# Fitting a nanobody to a RelE/ParE family toxin

An exposed strand edge needs hydrogen-bond partners, the hydrophobic side chains beside it need cover, and the surrounding charges need compatible neighbours. This site on a bacterial RelE/ParE family toxin, from a type II toxin-antitoxin system, poses all these problems at once. Structures and binding effects alike come from a computer model, not from measurement.

Target sequence: MSYEAYLTETFQKSIKILKKKFRRVKDDLFSIIQVLEEDPTIGDPIPGWNKEIWKVRASSSDVKKGKRGGFRLIYFWKSEEFRVYLLAAYFKGDKTDITKRDIEKLLKKLNQELE

Starting nanobody: EVQLVESGGGLVQPGGSLRLSCAASGRTSSTNSMAWYRQAPGKGRELVAGIVAGLFTNYADSVKGRFTISRDNAKNTLYLQMNSLRPEDTAVYYCAAGRGNSFAYLTGNIASIDYWGQGTLVTVSS

Modelled complex:
Amino acid sequence: MSYEAYLTETFQKSIKILKKKFRRVKDDLFSIIQVLEEDPTIGDPIPGWNKEIWKVRASSSDVKKGKRGGFRLIYFWKSEEFRVYLLAAYFKGDKTDITKRDIEKLLKKLNQELE
Amino acid sequence: EVQLVESGGGLVQPGGSLRLSCAASGRTSSTNSMAWYRQAPGKGRELVAGIVAGLFTNYADSVKGRFTISRDNAKNTLYLQMNSLRPEDTAVYYCAAGRGNSFAYLTGNIASIDYWGQGTLVTVSS
Repeated sequence: MSYEAYLTETFQKSIKILKKKFRRVKDDLFSIIQVLEEDPTIGDPIPGWNKEIWKVRASSSDVKKGKRGGFRLIYFWKSEEFRVYLLAAYFKGDKTDITKRDIEKLLKKLNQELE
Repeated sequence: EVQLVESGGGLVQPGGSLRLSCAASGRTSSTNSMAWYRQAPGKGRELVAGIVAGLFTNYADSVKGRFTISRDNAKNTLYLQMNSLRPEDTAVYYCAAGRGNSFAYLTGNIASIDYWGQGTLVTVSS
């Protein structure tokens, strides 16, 4: 059974920002999105969201092997649904983790987009 | 209601070029994602190239480096520039469109396609 990834507006904005520094970001994320369409459970649920908010790692081809960092892709997916909503992508090269408040903003924007 | 009209098909020799167009009319807000598919005689429809949200594009392996998908948002027209054509590119080429920002337009999930054009025949033969 295939799943269907949906590129939300907040995800699209994330890509436009990342392109400024990571020229191959679209290629790098394309691969992991294809894998999510086969199996959304390859990511990890973010605690506190009833296993509906997930994150998955993707390597950046613009970063040398063995160097710290890579992309994180945040997505919303319920286990019985076929659609995977891609919410955001960011580079975790240092200390920044996605916060509960960040996720709340992403979900608010998603709800507005789907209205 | 969306209508998609393809044009630009024809007969061309191996190594030649063609440019296909797909004019979208009606509720063009329902054409946020678009793709080209093709169907050779006796075969199913297959993805040739797709574009989603003006950000992601993908091509079938068999056409990479030879075909280029593009879109003119002002004219609501999708293009496929086909270079270095081969006999195996012979097919009816279909424009596909939908309102969603679905990755399916890049991966060939035909069930997610909302609208189809009537097709334009491309024949590559000496």

Numbering is sequential along each chain and follows no antibody scheme. Toxin residues are marked "target"; all others belong to the nanobody.

Initially, CDR2 rests against the target's helices, while CDR3 pairs its backbone with target Ala5 and Leu7 on the strand. Each step makes substitutions in the running best and is compared with it.

## 1. p.Leu55Val + p.Asn101Leu

Together, these substitutions sharply reduce predicted binding. In CDR2, Leu55 lies against target Gln12 and Lys16; in CDR3, Asn101 meets target Tyr6 and pairs with the backbone of target Leu7. Valine shortens one side chain and leucine removes the other's polar amide. The variant cannot be placed reliably, leaving the cause unresolved.

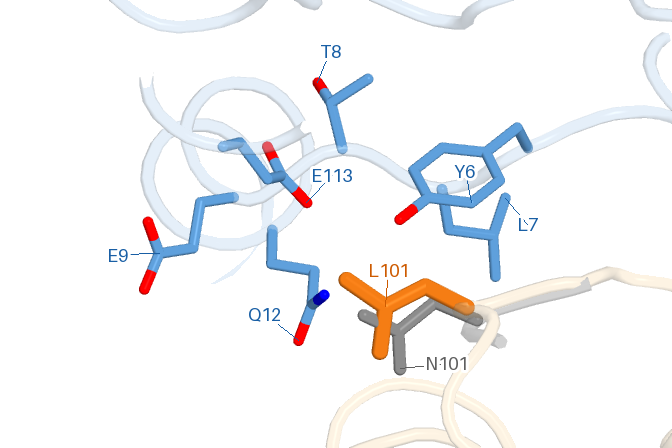
Close-up of p.Asn101Leu near target Tyr6, Leu7 and Gln12, with the old side chain gray, the new one orange and target residues blue. In every panel, a dashed line is a polar contact in that particular model; the text goes by what most predictions agree on, which may be fewer bonds.

## 2. p.Phe103Trp

Tryptophan at this CDR3 position improves predicted binding and is carried forward. Like phenylalanine, it pairs with the backbone of target Ala5 and nestles among target Leu7, Phe30, Ile33, Gln34 and Glu37. Its larger ring probably fills the space between strand and helix more completely. Elsewhere, Val52 gains contact with target Leu7, while Leu106 leaves target Phe30.

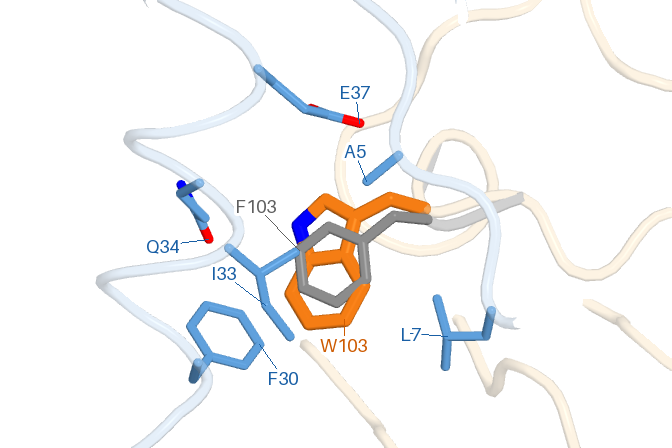
p.Phe103Trp among target Ala5, Leu7, Phe30 and Ile33.

## 3. p.Ser102Asp

Predicted binding is greatly reduced by this CDR3 substitution. Ser102 hydrogen-bonds to target Glu4, whereas aspartate loses that bond and sets a negative charge beside the glutamate. It does form a salt bridge with target Arg83, but this apparently cannot offset the repulsion and the missing hydroxyl.

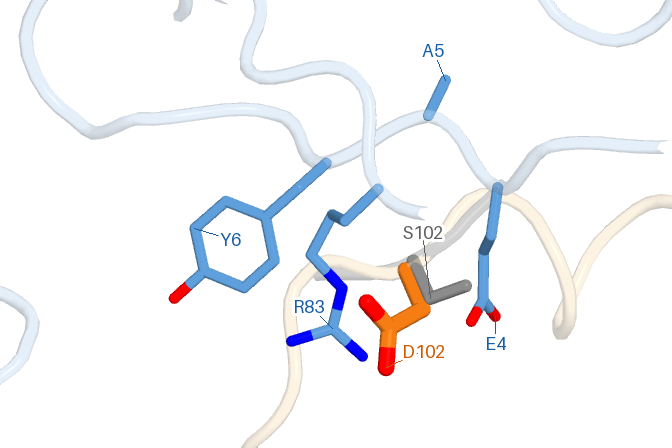
p.Ser102Asp beside target Glu4 and Arg83.

## 4. p.Gly100Arg + p.Thr107Arg

With these CDR3 arginines, predicted binding is improved, and both join the running best. Gly100 only grazes target Tyr6, and Thr107 hardly reaches target Glu37. Arg100 now lies against the tyrosine and Arg107 forms a salt bridge with the glutamate, although Asn101 loses some packing against target Leu7. Longer reach and complementary charge plausibly help, but neither substitution can be credited alone.

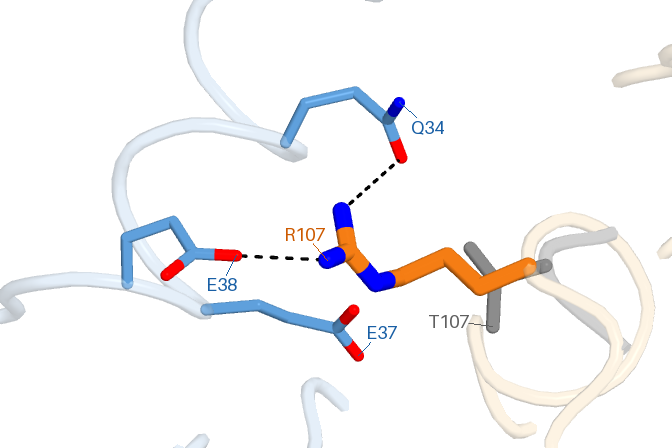
p.Thr107Arg near target Gln34, Glu37 and Glu38.

## 5. p.Asn101Leu + p.Arg107His

This pair strongly reduces predicted binding. Leucine lacks the amide of Asn101 at the target strand, and histidine, shorter than arginine and mostly neutral, is less suited to a salt bridge with target Glu37. Either could matter, but no dependable complex emerges to show the new contacts.

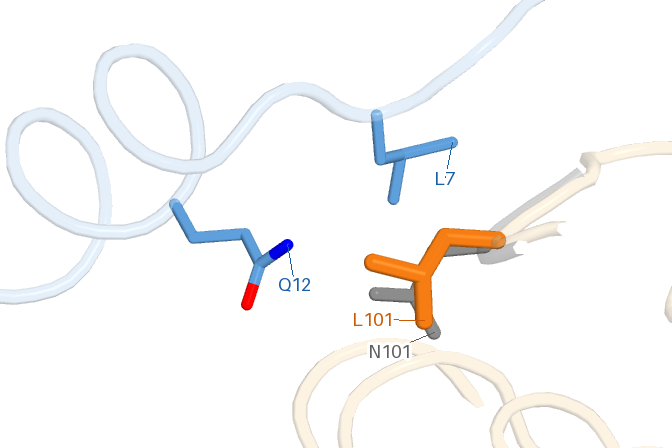
p.Asn101Leu beside target Leu7 and Gln12.

## 6. p.Tyr105Ile

Isoleucine here improves predicted binding and is kept. Neither side chain at this CDR3 position touches the target consistently, so direct contact does not explain the gain. The loop may settle differently: Arg99 gains a salt bridge with target Glu4 while approaching the like-charged target Arg83, and Arg100 trades packing against target Tyr6 for a hydrogen bond. Ser112 loses its hydrogen bond to target Glu4.

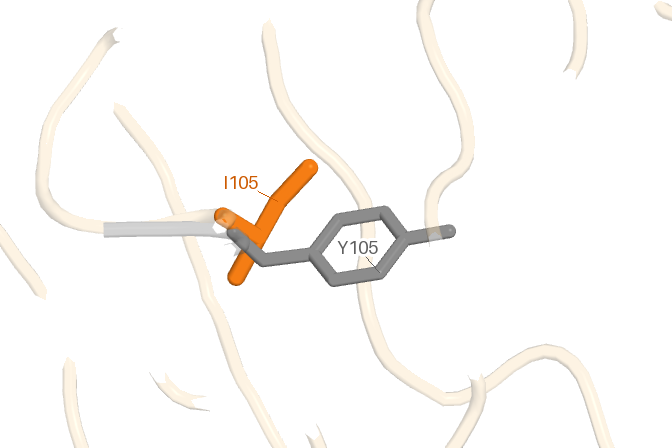
p.Tyr105Ile, with no target residue near enough to draw.

## 7. p.Ala53Ser

Predicted binding is essentially unchanged with serine, so alanine stays. Both small side chains sit against target Gln12 from CDR2, and serine adds a hydrogen bond to it. That bond may merely repay the cost of taking the hydroxyl away from water.

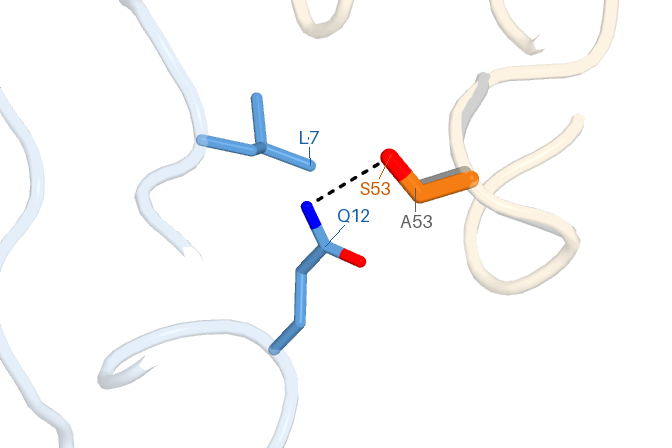
p.Ala53Ser next to target Leu7 and Gln12.

## 8. p.Phe56Ile

Exchanging this CDR2 ring for isoleucine greatly reduces predicted binding. Phe56 spans target Leu7, Phe11, Ile15, Lys26 and Ile33, but isoleucine reaches only target Leu7 and Ile15. Trp103 also loses its hold on target Gln34. Hydrophobicity alone seems insufficient here without the breadth of the ring.

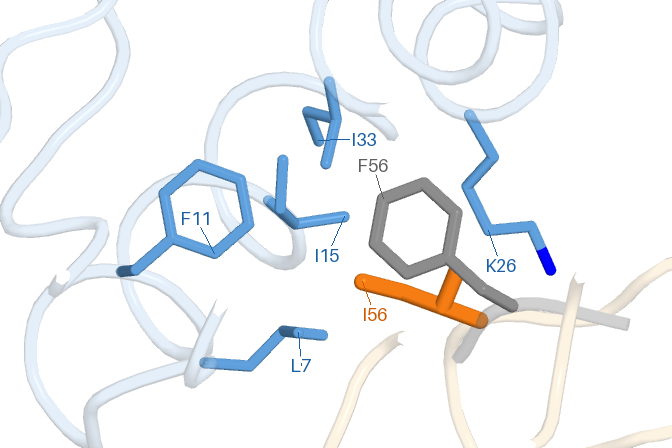
p.Phe56Ile among target Leu7, Phe11, Ile15, Lys26 and Ile33.

## 9. p.Arg100Gly + p.Asp114Ala

These CDR3 substitutions leave predicted binding reduced. Glycine gives up the hydrogen bond from Arg100 to target Tyr6 and its salt bridge with target Glu113, while position 114 makes no lasting contact in either form. Arg99 also loses its bridge to target Glu4, and Asn101 its hydrogen bond to target Tyr6. Glycine's flexibility or the missing aspartate might unsettle the loop.

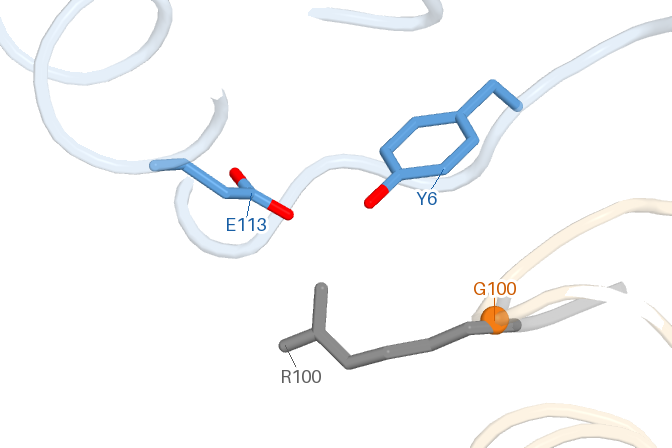
p.Arg100Gly near target Tyr6 and Glu113.

## 10. p.Asn32Arg + p.Trp103Met

The result is a large reduction in predicted binding. In CDR1, Asn32 just brushes target Gln12, and arginine finds no stable partner. Met103 keeps the backbone pairing with target Ala5 but loses tryptophan's contacts with target Gln34 and Glu37. Poorer filling of that space is a plausible cause, though the substitutions are not tested separately.

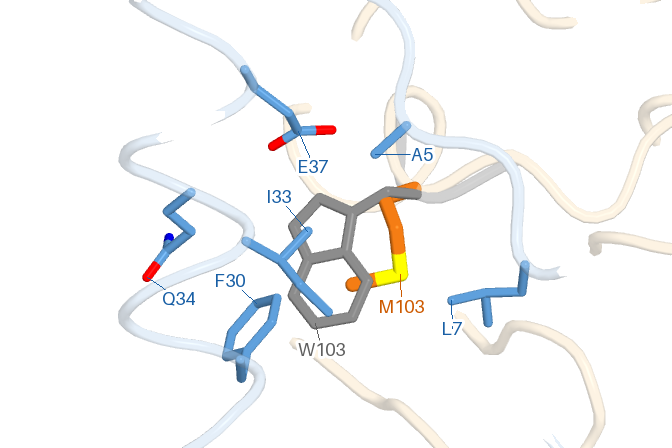
p.Trp103Met among target Ala5, Phe30, Gln34 and Glu37.

## 11. p.Arg99Gln + p.Asn101Met

Predicted binding is sharply reduced by this combination. Gln99 exchanges arginine's salt bridge with target Glu4 for a hydrogen bond to target Arg83. Met101 retains the backbone pairing with target Leu7, but only leans against target Tyr6 and Gln12, where asparagine forms hydrogen bonds. Either polar loss may outweigh the relief of repulsion near target Arg83.

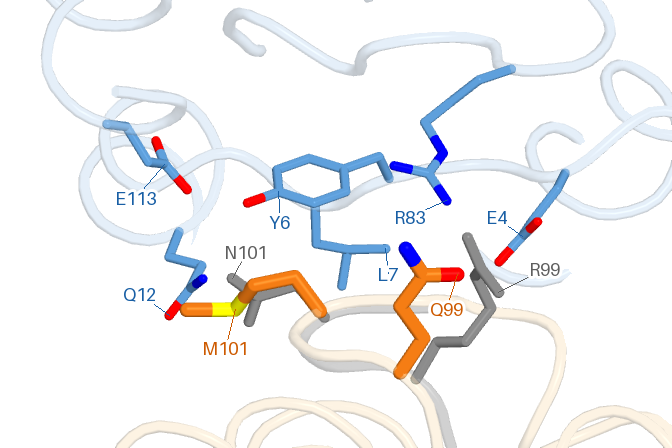
p.Arg99Gln + p.Asn101Met with target Glu4, Tyr6, Gln12 and Arg83.

## 12. p.Ala53Asp

Aspartate at this CDR2 position reduces predicted binding. It preserves contact with target Gln12 and adds a salt bridge with target Lys16, while Arg107 gains one with target Glu38. These contacts do not explain the decline. Partly burying a carboxylate may cost more than burying neutral alanine or serine.

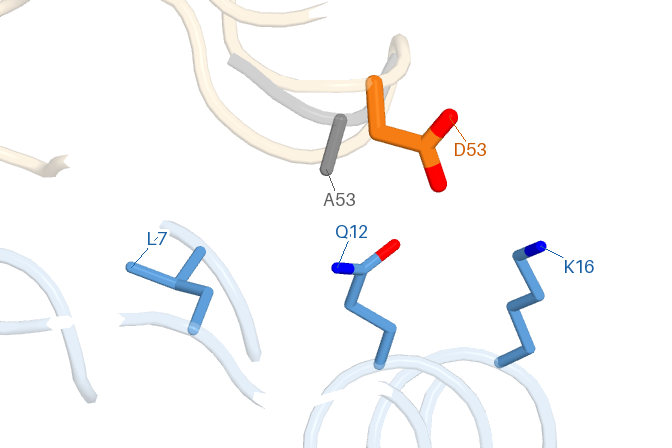
p.Ala53Asp beside target Leu7, Gln12 and Lys16.

## 13. p.Arg100Ile + p.Trp103Met

With this pair, predicted binding is greatly reduced. Ile100 replaces arginine's polar bonds with nonpolar contact against target Tyr6, and Met103 again falls short of target Gln34 and Glu37. As in step 10, Leu55 leaves target Lys16 and Arg99 loses its bridge to target Glu4. The shared pattern points toward methionine without isolating it.

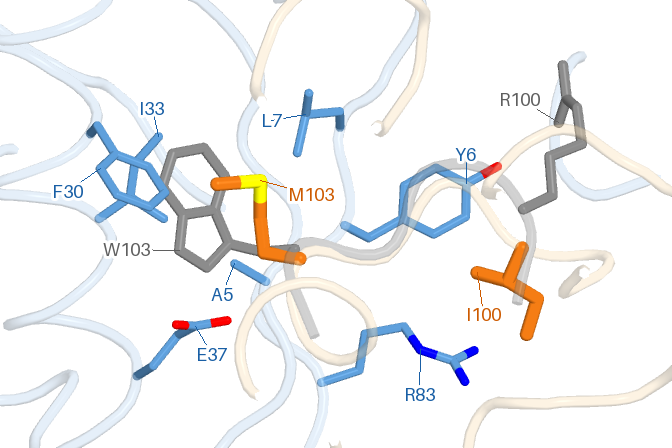
p.Arg100Ile + p.Trp103Met with target Tyr6, Phe30, Ile33 and Glu37.

## 14. p.Ala53Leu + p.Arg99His

These substitutions strongly reduce predicted binding. Leucine adds bulk where Ala53 meets target Gln12, and histidine is unlikely to reproduce the salt bridge from Arg99 to target Glu4. The modelled arrangement is too uncertain to confirm either explanation.

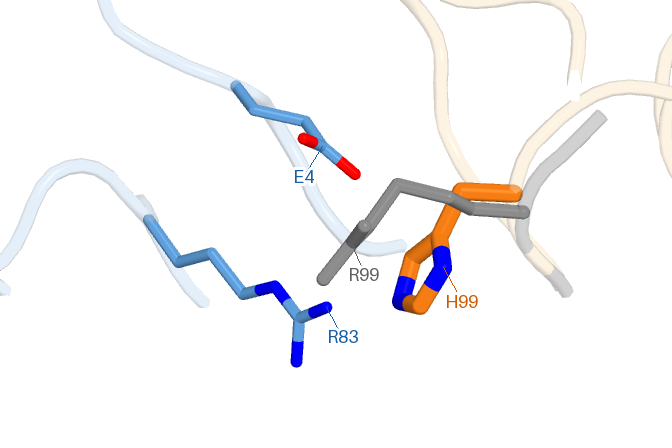
p.Arg99His near target Glu4 and Arg83.

## 15. p.Asn101Glu

Glutamate brings a steep reduction in predicted binding. It keeps the backbone pairing with target Leu7 and a hydrogen bond to target Tyr6, but loses the bond to target Gln12. Its charge also lands near target Glu113, whose salt bridge with Arg100 disappears. A neutral amide appears better suited to this acidic neighbourhood.

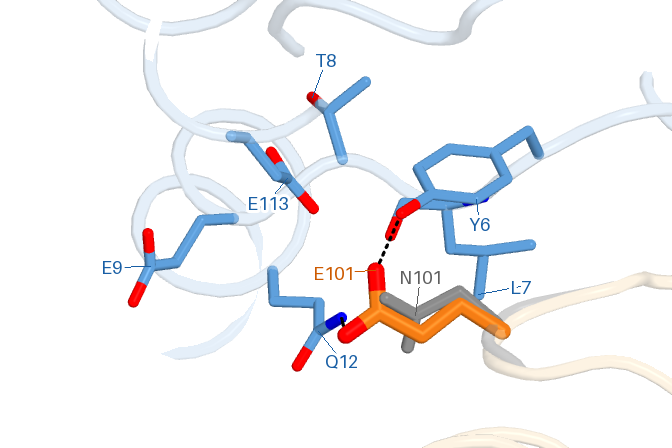
p.Asn101Glu among target Tyr6, Leu7, Gln12 and Glu113.

## 16. p.Arg100Val

Valine leaves predicted binding about unchanged, and the running best keeps arginine. The smaller side chain only skims target Tyr6, giving up the hydrogen bond there and the salt bridge with target Glu113. Asn101 also loses its hydrogen bond to that tyrosine. These interactions apparently bring little net benefit.

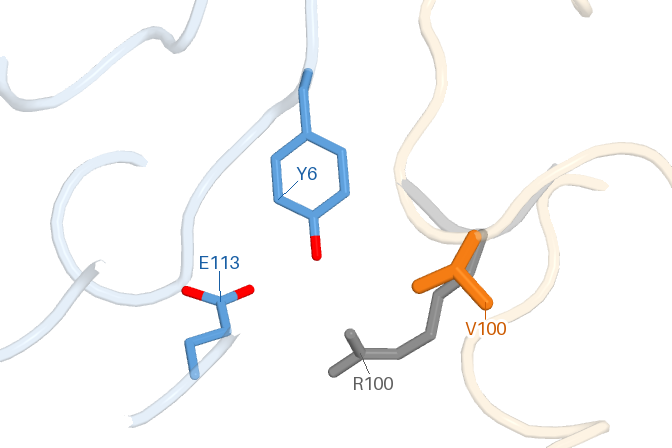
p.Arg100Val beside target Tyr6 and Glu113.

## 17. p.Asn101Met + p.Ser102Asn

Predicted binding is greatly reduced when these neighbours change together. Methionine lacks the amide that bonds to target Tyr6 and Gln12, and asparagine replaces the compact hydroxyl facing target Glu4. The fit along the strand may suffer, but there is no trustworthy placement to inspect.

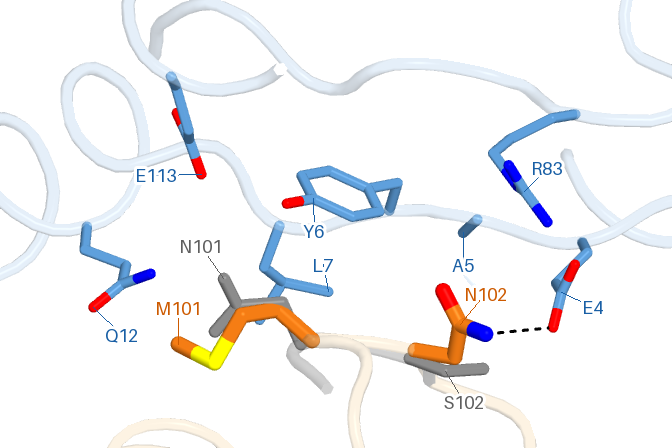
p.Asn101Met + p.Ser102Asn with target Glu4, Tyr6, Leu7 and Gln12.

## 18. p.Arg100Glu

After this charge reversal, predicted binding is roughly unchanged, so arginine remains. Glutamate loses the bridge to target Glu113 and makes only glancing contact with target Tyr6, while Arg107 gains a salt bridge with target Glu38. Alongside the valine result, this suggests that position 100 needs no particular charge.

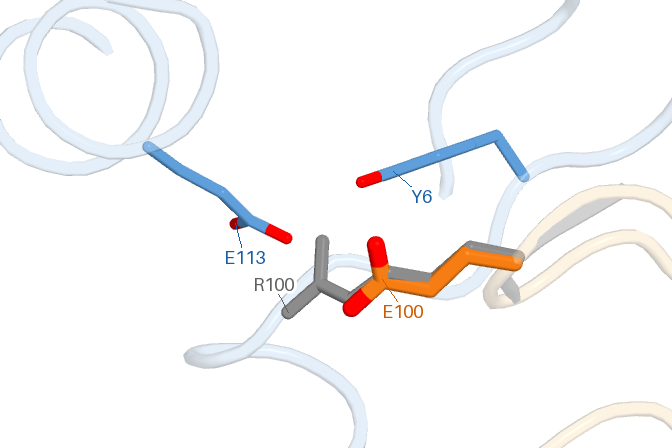
p.Arg100Glu near target Tyr6 and Glu113.

## The resulting design

The overall best, reached in step 6, carries p.Gly100Arg + p.Phe103Trp + p.Tyr105Ile + p.Thr107Arg. Its predicted binding is greatly improved over the start, and its interface is modelled with confidence.

Final nanobody: EVQLVESGGGLVQPGGSLRLSCAASGRTSSTNSMAWYRQAPGKGRELVAGIVAGLFTNYADSVKGRFTISRDNAKNTLYLQMNSLRPEDTAVYYCAAGRRNSWAILRGNIASIDYWGQGTLVTVSS

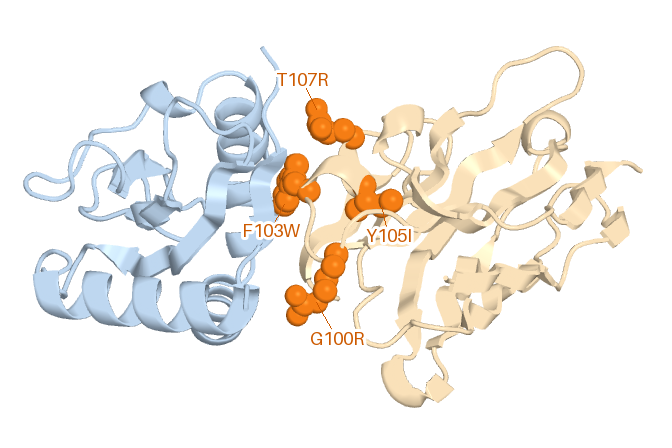
The final complex, with the target pale blue, the nanobody pale orange and the substituted side chains as orange spheres.

## What this target wants

The predictions favor large aromatics over the hydrophobic surface around target Leu7 and Ile33: phenylalanine at binder position 56 and tryptophan at 103. Along the strand, they favor backbone pairing supported by compact, neutral, polar side chains, with Asn101 reaching target Gln12 and Ser102 bonding to target Glu4.

At the edges, the favored design sets Arg99 against target Glu4, Arg107 against target Glu37 and Leu55 against a target helix, although none is tested alone. Position 53 suits alanine or serine, and position 100 accepts arginine, valine or glutamate. Isoleucine is preferred to tyrosine at 105, probably through loop shape.

The predictions argue against smaller side chains at 56 and 103, and against acidic ones at 53, 101 and 102, even where a new salt bridge forms.